Designing a nanobody against a Collinsella leucine-rich repeat protein

Our target was the leucine-rich repeat domain-containing protein from Collinsella sp. An271: MHPASSITSLDLSGCPALVSLDCSGNLIESLDLSGLPALERLDCWDNLIESLDVSACPSLWQLYCQGNRIADLTALREWLAQDGRLGAVEPQLAGEGEIEI

We started from this nanobody, numbered sequentially along its chain: DVQLVESGGGLVQAGGSLRVSCAASGRIRRVAAFGWFRQAPGKEREFVAAIYRLVDETYYADSVKGRFTISRDSAKNTVYLQMNSLKPEDTAVYYCAATRTYDIDRIPPEGEYDYWGQGTQVTVSS

The predicted pose of the binder on its target:
Amino acid sequence: MHPASSITSLDLSGCPALVSLDCSGNLIESLDLSGLPALERLDCWDNLIESLDVSACPSLWQLYCQGNRIADLTALREWLAQDGRLGAVEPQLAGEGEIEI
Amino acid sequence: DVQLVESGGGLVQAGGSLRVSCAASGRIRRVAAFGWFRQAPGKEREFVAAIYRLVDETYYADSVKGRFTISRDSAKNTVYLQMNSLKPEDTAVYYCAATRTYDIDRIPPEGEYDYWGQGTQVTVSS
Repeated sequence: MHPASSITSLDLSGCPALVSLDCSGNLIESLDLSGLPALERLDCWDNLIESLDVSACPSLWQLYCQGNRIADLTALREWLAQDGRLGAVEPQLAGEGEIEI
Repeated sequence: DVQLVESGGGLVQAGGSLRVSCAASGRIRRVAAFGWFRQAPGKEREFVAAIYRLVDETYYADSVKGRFTISRDSAKNTVYLQMNSLKPEDTAVYYCAATRTYDIDRIPPEGEYDYWGQGTQVTVSS
């Protein structure tokens, strides 16, 4: 999944045994995780994602989704605050342009 | 892939300052963190500093804390190492490196860096 830096969508319906996904640095606007019950690690940082629902991934313990356009981070912050979870959900670029700190 | 080119090395007196630069090109969006390493003659390469892209978290080796500052200019795709209060033991070839691995709970170990520059010589005279 690394050769194309301009991927805009990703169909994961055929990958129920997937444990690790790194789709970072693309142009993905949405990511449907409902078919990935075995997913443990997700790196999707630096895309154009506007919402991300990880509730379908009970095995997930690592999530990096910073550098997207996710406006409501409430559920992701709660997810990250649980014991045994690793990752980052901030910063996001929604509504602020492409300013990096 | 990612290409890294260091510059700005040179000769400087002890107590002086020098800034080295690392120009990054290629698929920068694949990079999670940039690092500086150094190798003195007859010694193994050692970690100096690291900076994570998007979150700008920084890490330093104990030997350089308070004297060196790593920073980025994302518009120029350039990573800097500002070296102040230089000592003769800072003499080394300084290497820029990049990793695709995000793990902000720790300093990225040398083995996780996938891309390396050719290095720039820094010599600190007494």

Every structure and effect here was predicted, and nothing was measured.

Trial 1, Y102->K/D103->E in the binder's CDR3, ranked lower than the starting design. Y102 had rested against target W45, Y64 and Q66 and hydrogen-bonded to Q66, while D103 only grazed the target. The variant could not be placed reliably. Losing the ring was the likelier cause, though the mutations were not separated.

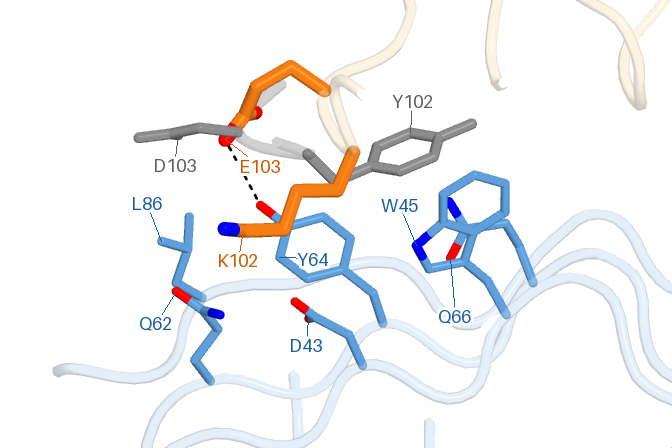
Y102->K/D103->E near target W45, Y64 and Q66, with old side chains gray, new ones orange and target residues blue. These views use one predicted model apiece and draw its polar contacts as dashes; the description keeps to bonds found in a majority of the models.

In trial 2, R30->Y/D56->E came out behind in the prediction. R30 in CDR1 had just brushed target W45, and D56 in CDR2 had no lasting contact. The variant's position was uncertain, and such sparse contacts did not explain why.

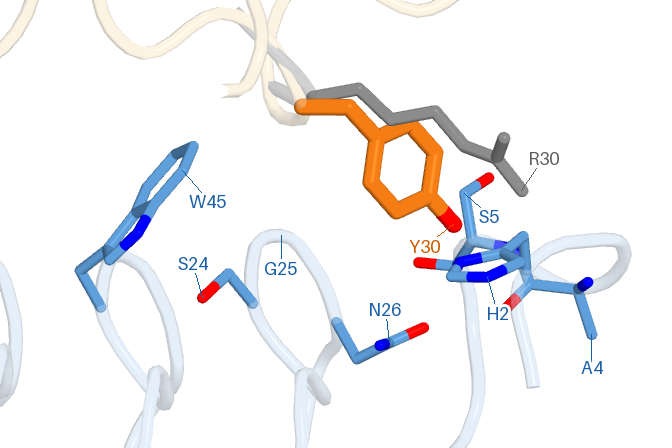
R30->Y, overlaid on the earlier pose, near target G25, N26 and W45.

Trial 3 was a single CDR1 mutation, R29->K, and it ranked lower. The arginine had formed a salt bridge with target D46 and hydrogen bonds to the backbone of target N26 and D46. Lysine kept the charge but gave no dependable pose, suggesting that this site needed arginine's broad head, with its several hydrogen-bond donors.

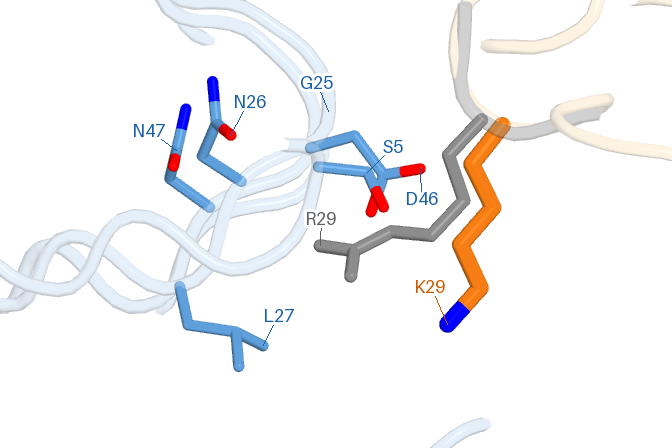
R29->K, overlaid on the earlier pose, near target N26 and D46.

R53->L/D56->S, both in CDR2, ranked lower in trial 4. R53 had supplied another salt bridge to target D46, which leucine cannot form. That loss plausibly unsettled the complex, although the serine may have contributed.

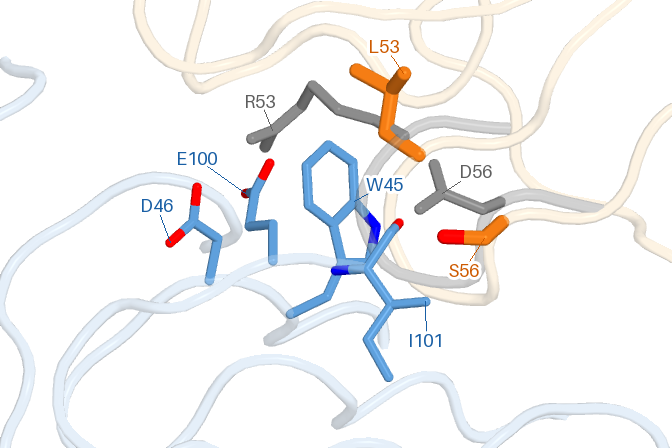
R53->L/D56->S, overlaid on the earlier pose, near target W45 and D46.

Trial 5, R29->N/D105->E, came out behind, with no clear binding position. Asparagine is short and neutral, so it probably could not replace R29 at target D46. The CDR3 mutation may also have disturbed the contact between binder D105 and target L86.

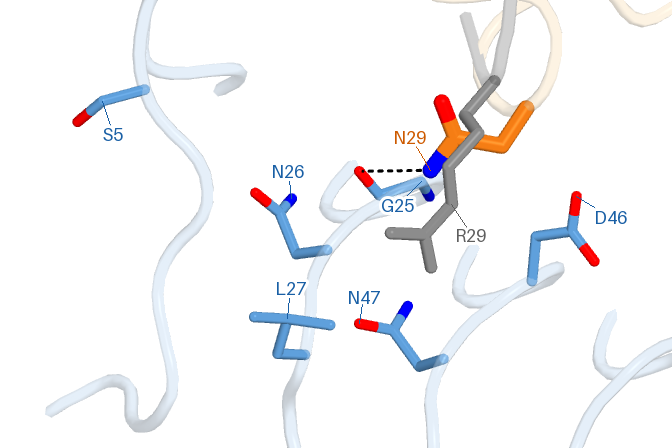
R29->N near target N26, L27 and D46.

With R29->H/Y102->F, trial 6 ranked lower. Histidine lacks arginine's reach toward target D46, and phenylalanine lacks the hydroxyl that likely bonded to target Q66. Either loss could have accounted for the uncertain pose.

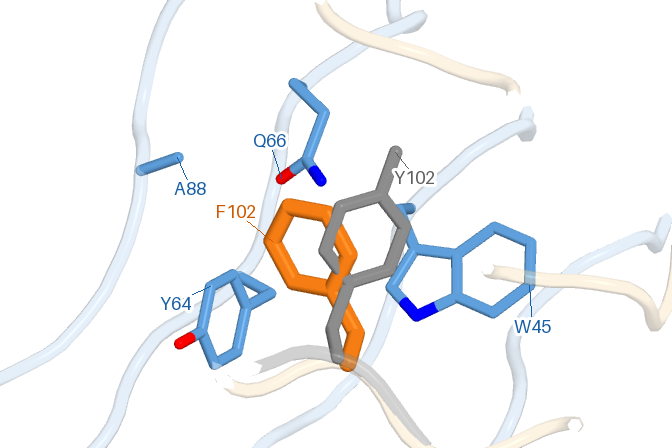
Y102->F, overlaid on the earlier pose, near target W45, Y64 and Q66.

Trial 7 paired CDR1 and CDR3 mutations, R30->S/I104->M, and came out behind. R30 had made little contact, and I104 had hydrogen-bonded to target Y64 through its backbone, which methionine shares. Neither observation explained why the variant lacked a reliable placement.

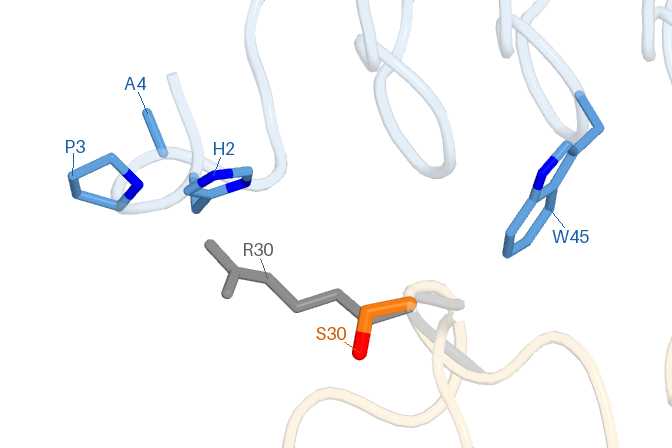
R30->S, overlaid on the earlier pose, near target P3, A4 and W45.

Trial 8, R30->G/L54->I, ranked higher and replaced the starting design as the current lead. The backbone of G30 now hydrogen-bonded to target D46. In CDR2, L54 had lain against target W45, D46 and Q66, whereas I54 met D46, Q66, G67 and P91. Binder R29 also gained packing against target N26 and L27, while binder D105 let go of target L86. Glycine's flexibility may have let CDR1 settle closer, but we could not divide the credit between the mutations.

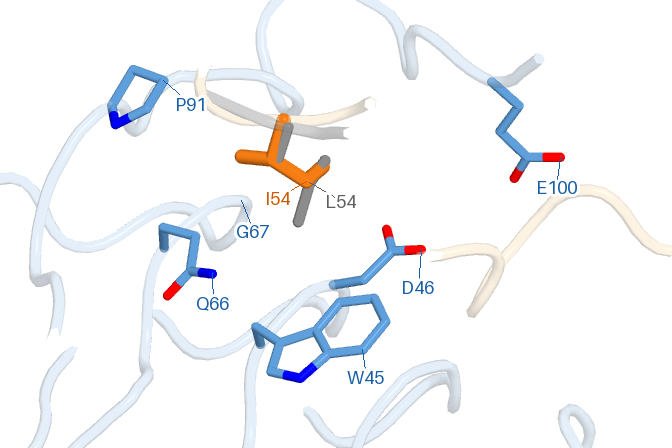
L54->I near target D46, Q66, G67 and P91.

Against that design, R27->S/Y102->R ranked far lower in trial 9. R27 in CDR1 had by then only skimmed target P3 and G25, while Y102 still covered target W45, Y64 and Q66. No convincing pose emerged. A charged group may have suited that largely aromatic patch poorly, as with the earlier lysine, though neither was tested alone.

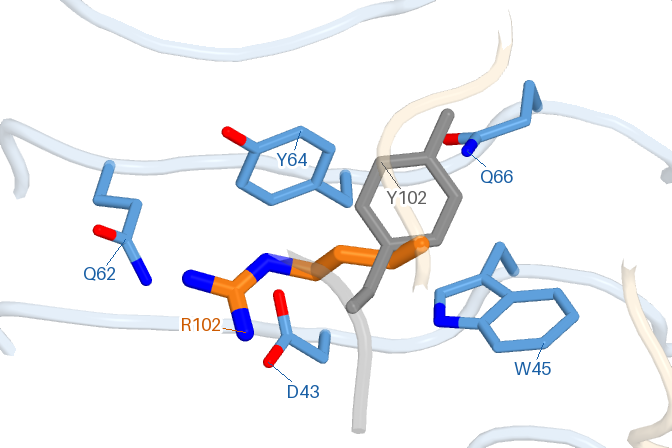
Y102->R near target W45, Y64 and Q66.

Trial 10 changed only G30->I and came out far behind. The glycine's backbone had bonded to target D46, and with isoleucine the complex became uncertain. A bulky, branched side chain probably crowded or stiffened this part of CDR1.

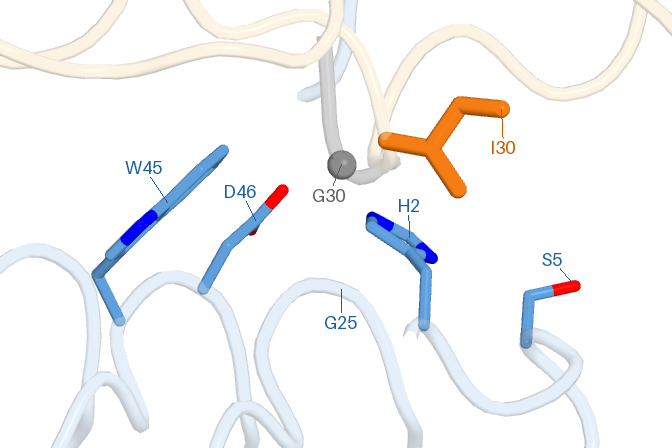
G30->I, overlaid on the earlier pose, near target G25, W45 and D46.

Y102->A, in trial 11, ranked far lower and yielded no trustworthy pose. A methyl group could hardly cover target W45, Y64 and Q66 as the ring had. Because this mutation stood alone, it suggested directly that binder position 102 needed a substantial side chain.

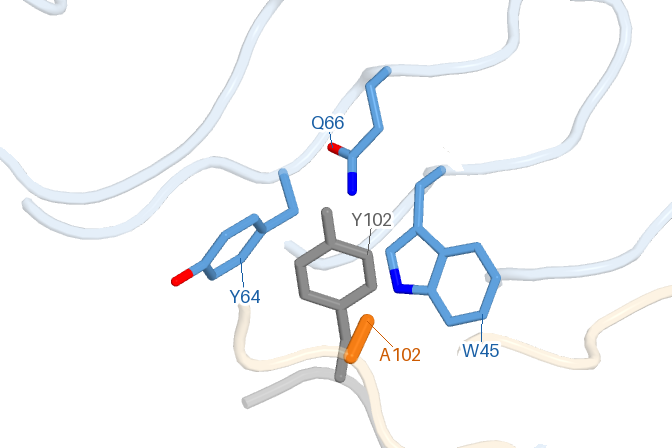
Y102->A, overlaid on the earlier pose, near target W45, Y64 and Q66.

In trial 12, the prediction put R53->T/V55->M far behind. Threonine removed the charge that had paired with target D46, and methionine lengthened a compact CDR2 residue that had sat against target P91. The binder's position was left unresolved, and either mutation could have been responsible.

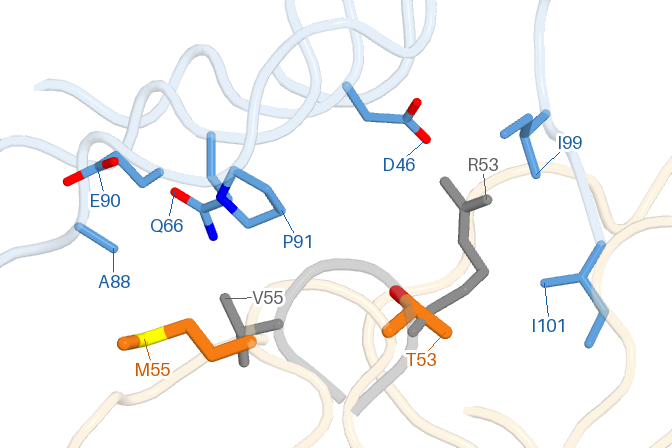
R53->T/V55->M, overlaid on the earlier pose, near target D46, Q66 and P91.

Trial 13, I28->V/V55->L, ranked far lower. I28 in CDR1 had leaned on target I101, and V55 on target P91. Both replacements stayed hydrophobic, yet the variant had no secure placement, so size or shape probably mattered at one or both sites.

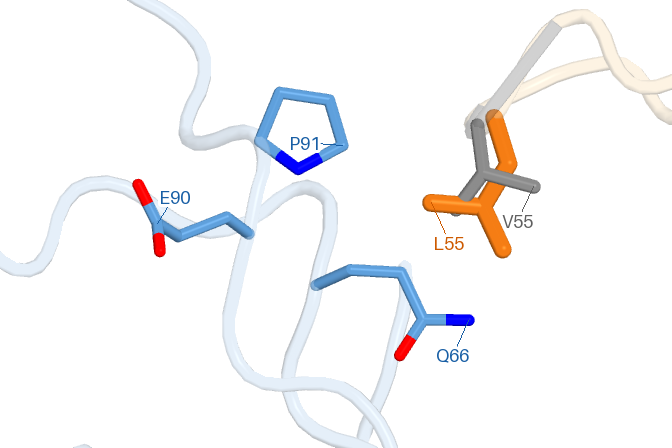
V55->L near target Q66, E90 and P91.

Trial 14, Y102->M/P109->L in CDR3, came out ahead and became the current lead. M102 kept the packing against target W45 and Y64, though not Q66. Methionine is long, flexible and nonpolar, which may have helped it fit along those rings. Binder position 109 had no persistent contact before or after, but replacing proline could have changed the loop's shape, so the source of the gain remained open.

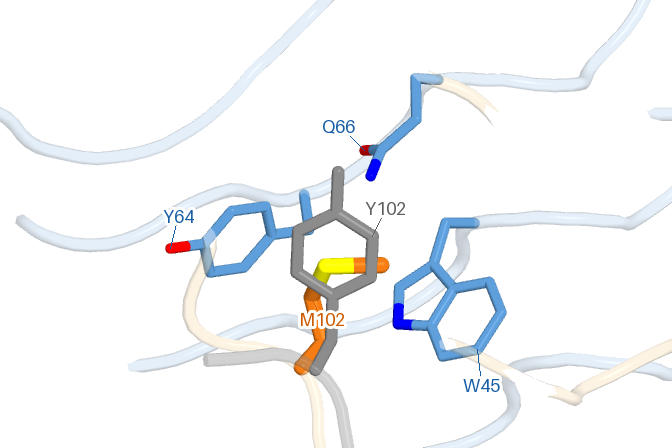
Y102->M near target W45, Y64 and Q66.

V31->I/I104->K ranked higher in trial 15, and both mutations were carried forward. I104 had rested on target Y64; K104 did too, while making a backbone hydrogen bond to it and reaching target A88. Lysine's long stem seemed useful for packing, as no salt bridge appeared. Position 31 in CDR1 stayed at the fringe of target W45, and binder I54 lost a contact it had at that stage with the same tryptophan. The contacts pointed toward K104 without isolating its effect.

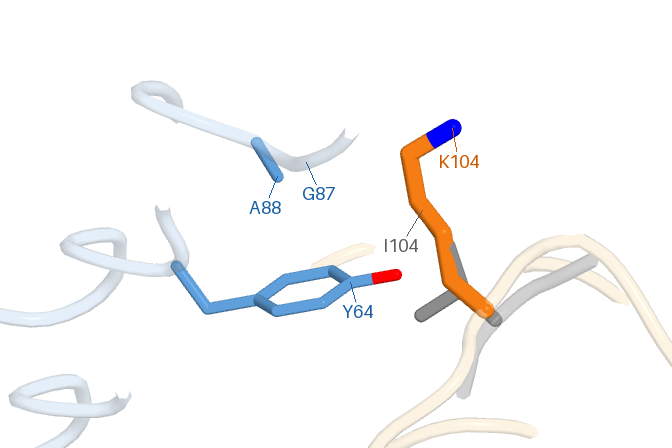
I104->K near target Y64, G87 and A88.

Trial 16, E57->I in CDR2, came out ahead and gave the new current lead. Neither residue touched the target consistently, so contacts did not explain the gain. Removing a negative charge may have helped against this acidic target.

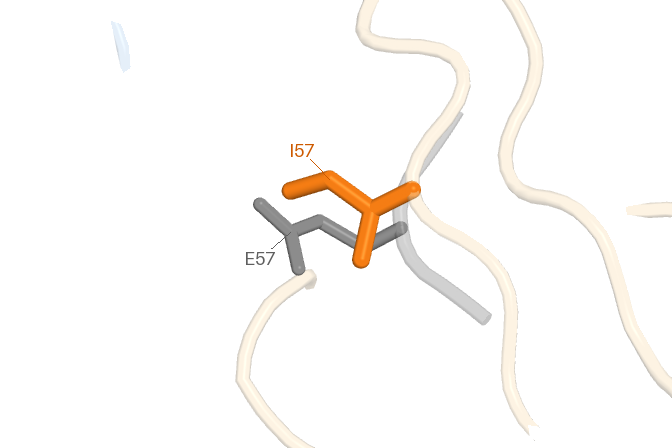
E57->I, with no target residue close enough to be drawn.

In trial 17, I31->T/M102->Y ranked far lower. I31 had lightly touched target W45, and M102 had lain along target W45 and Y64; the variant could not be positioned with confidence. Tyrosine had served in earlier leads, so the cause might have been the polar threonine or a poorer fit for the ring after the intervening mutations.

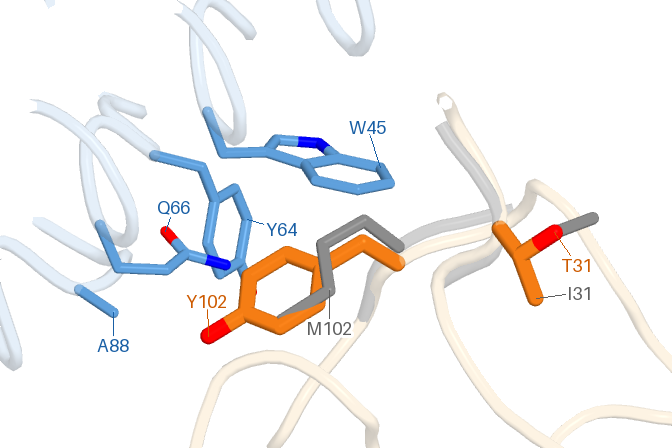
I31->T/M102->Y, overlaid on the earlier pose, near target W45, Y64 and Q66.

The best design overall was therefore that of trial 16, carrying R30->G/V31->I/L54->I/E57->I/Y102->M/I104->K/P109->L. It ranked far higher than the start, and its interface was predicted with confidence.

Its sequence was: DVQLVESGGGLVQAGGSLRVSCAASGRIRGIAAFGWFRQAPGKEREFVAAIYRIVDITYYADSVKGRFTISRDSAKNTVYLQMNSLKPEDTAVYYCAATRTMDKDRIPLEGEYDYWGQGTQVTVSS

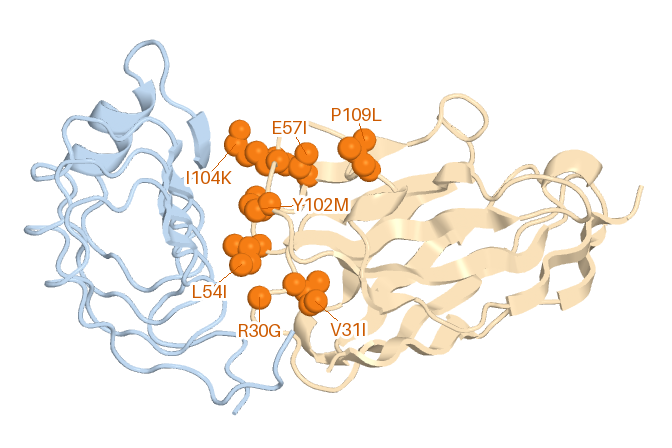
The final complex, with the target pale blue, the binder pale orange and side chains that differ from the start as orange spheres.

So what did this target want from a binder? The predictions favored surrounding target D46, with salt bridges from binder R29 and R53 and a backbone hydrogen bond from G30. They favored nonpolar cover for the target's aromatic patch, with binder A32 on W45 and M102 across W45 and Y64, while the long K104 spanned target Y64 and A88. In CDR2, the branched, hydrophobic I54 and V55 lay against target Q66, with I54 reaching G67 and P91. Further hydrogen bonds, whose value was not tested alone, joined binder R27 to target G25 and N26, and framework N77 to target E100.

The predictions most clearly disfavored lysine at binder position 29, isoleucine at 30 and alanine at 102. Paired mutations argued more tentatively against removing the arginine at 53, enlarging 55 or putting a charge at 102.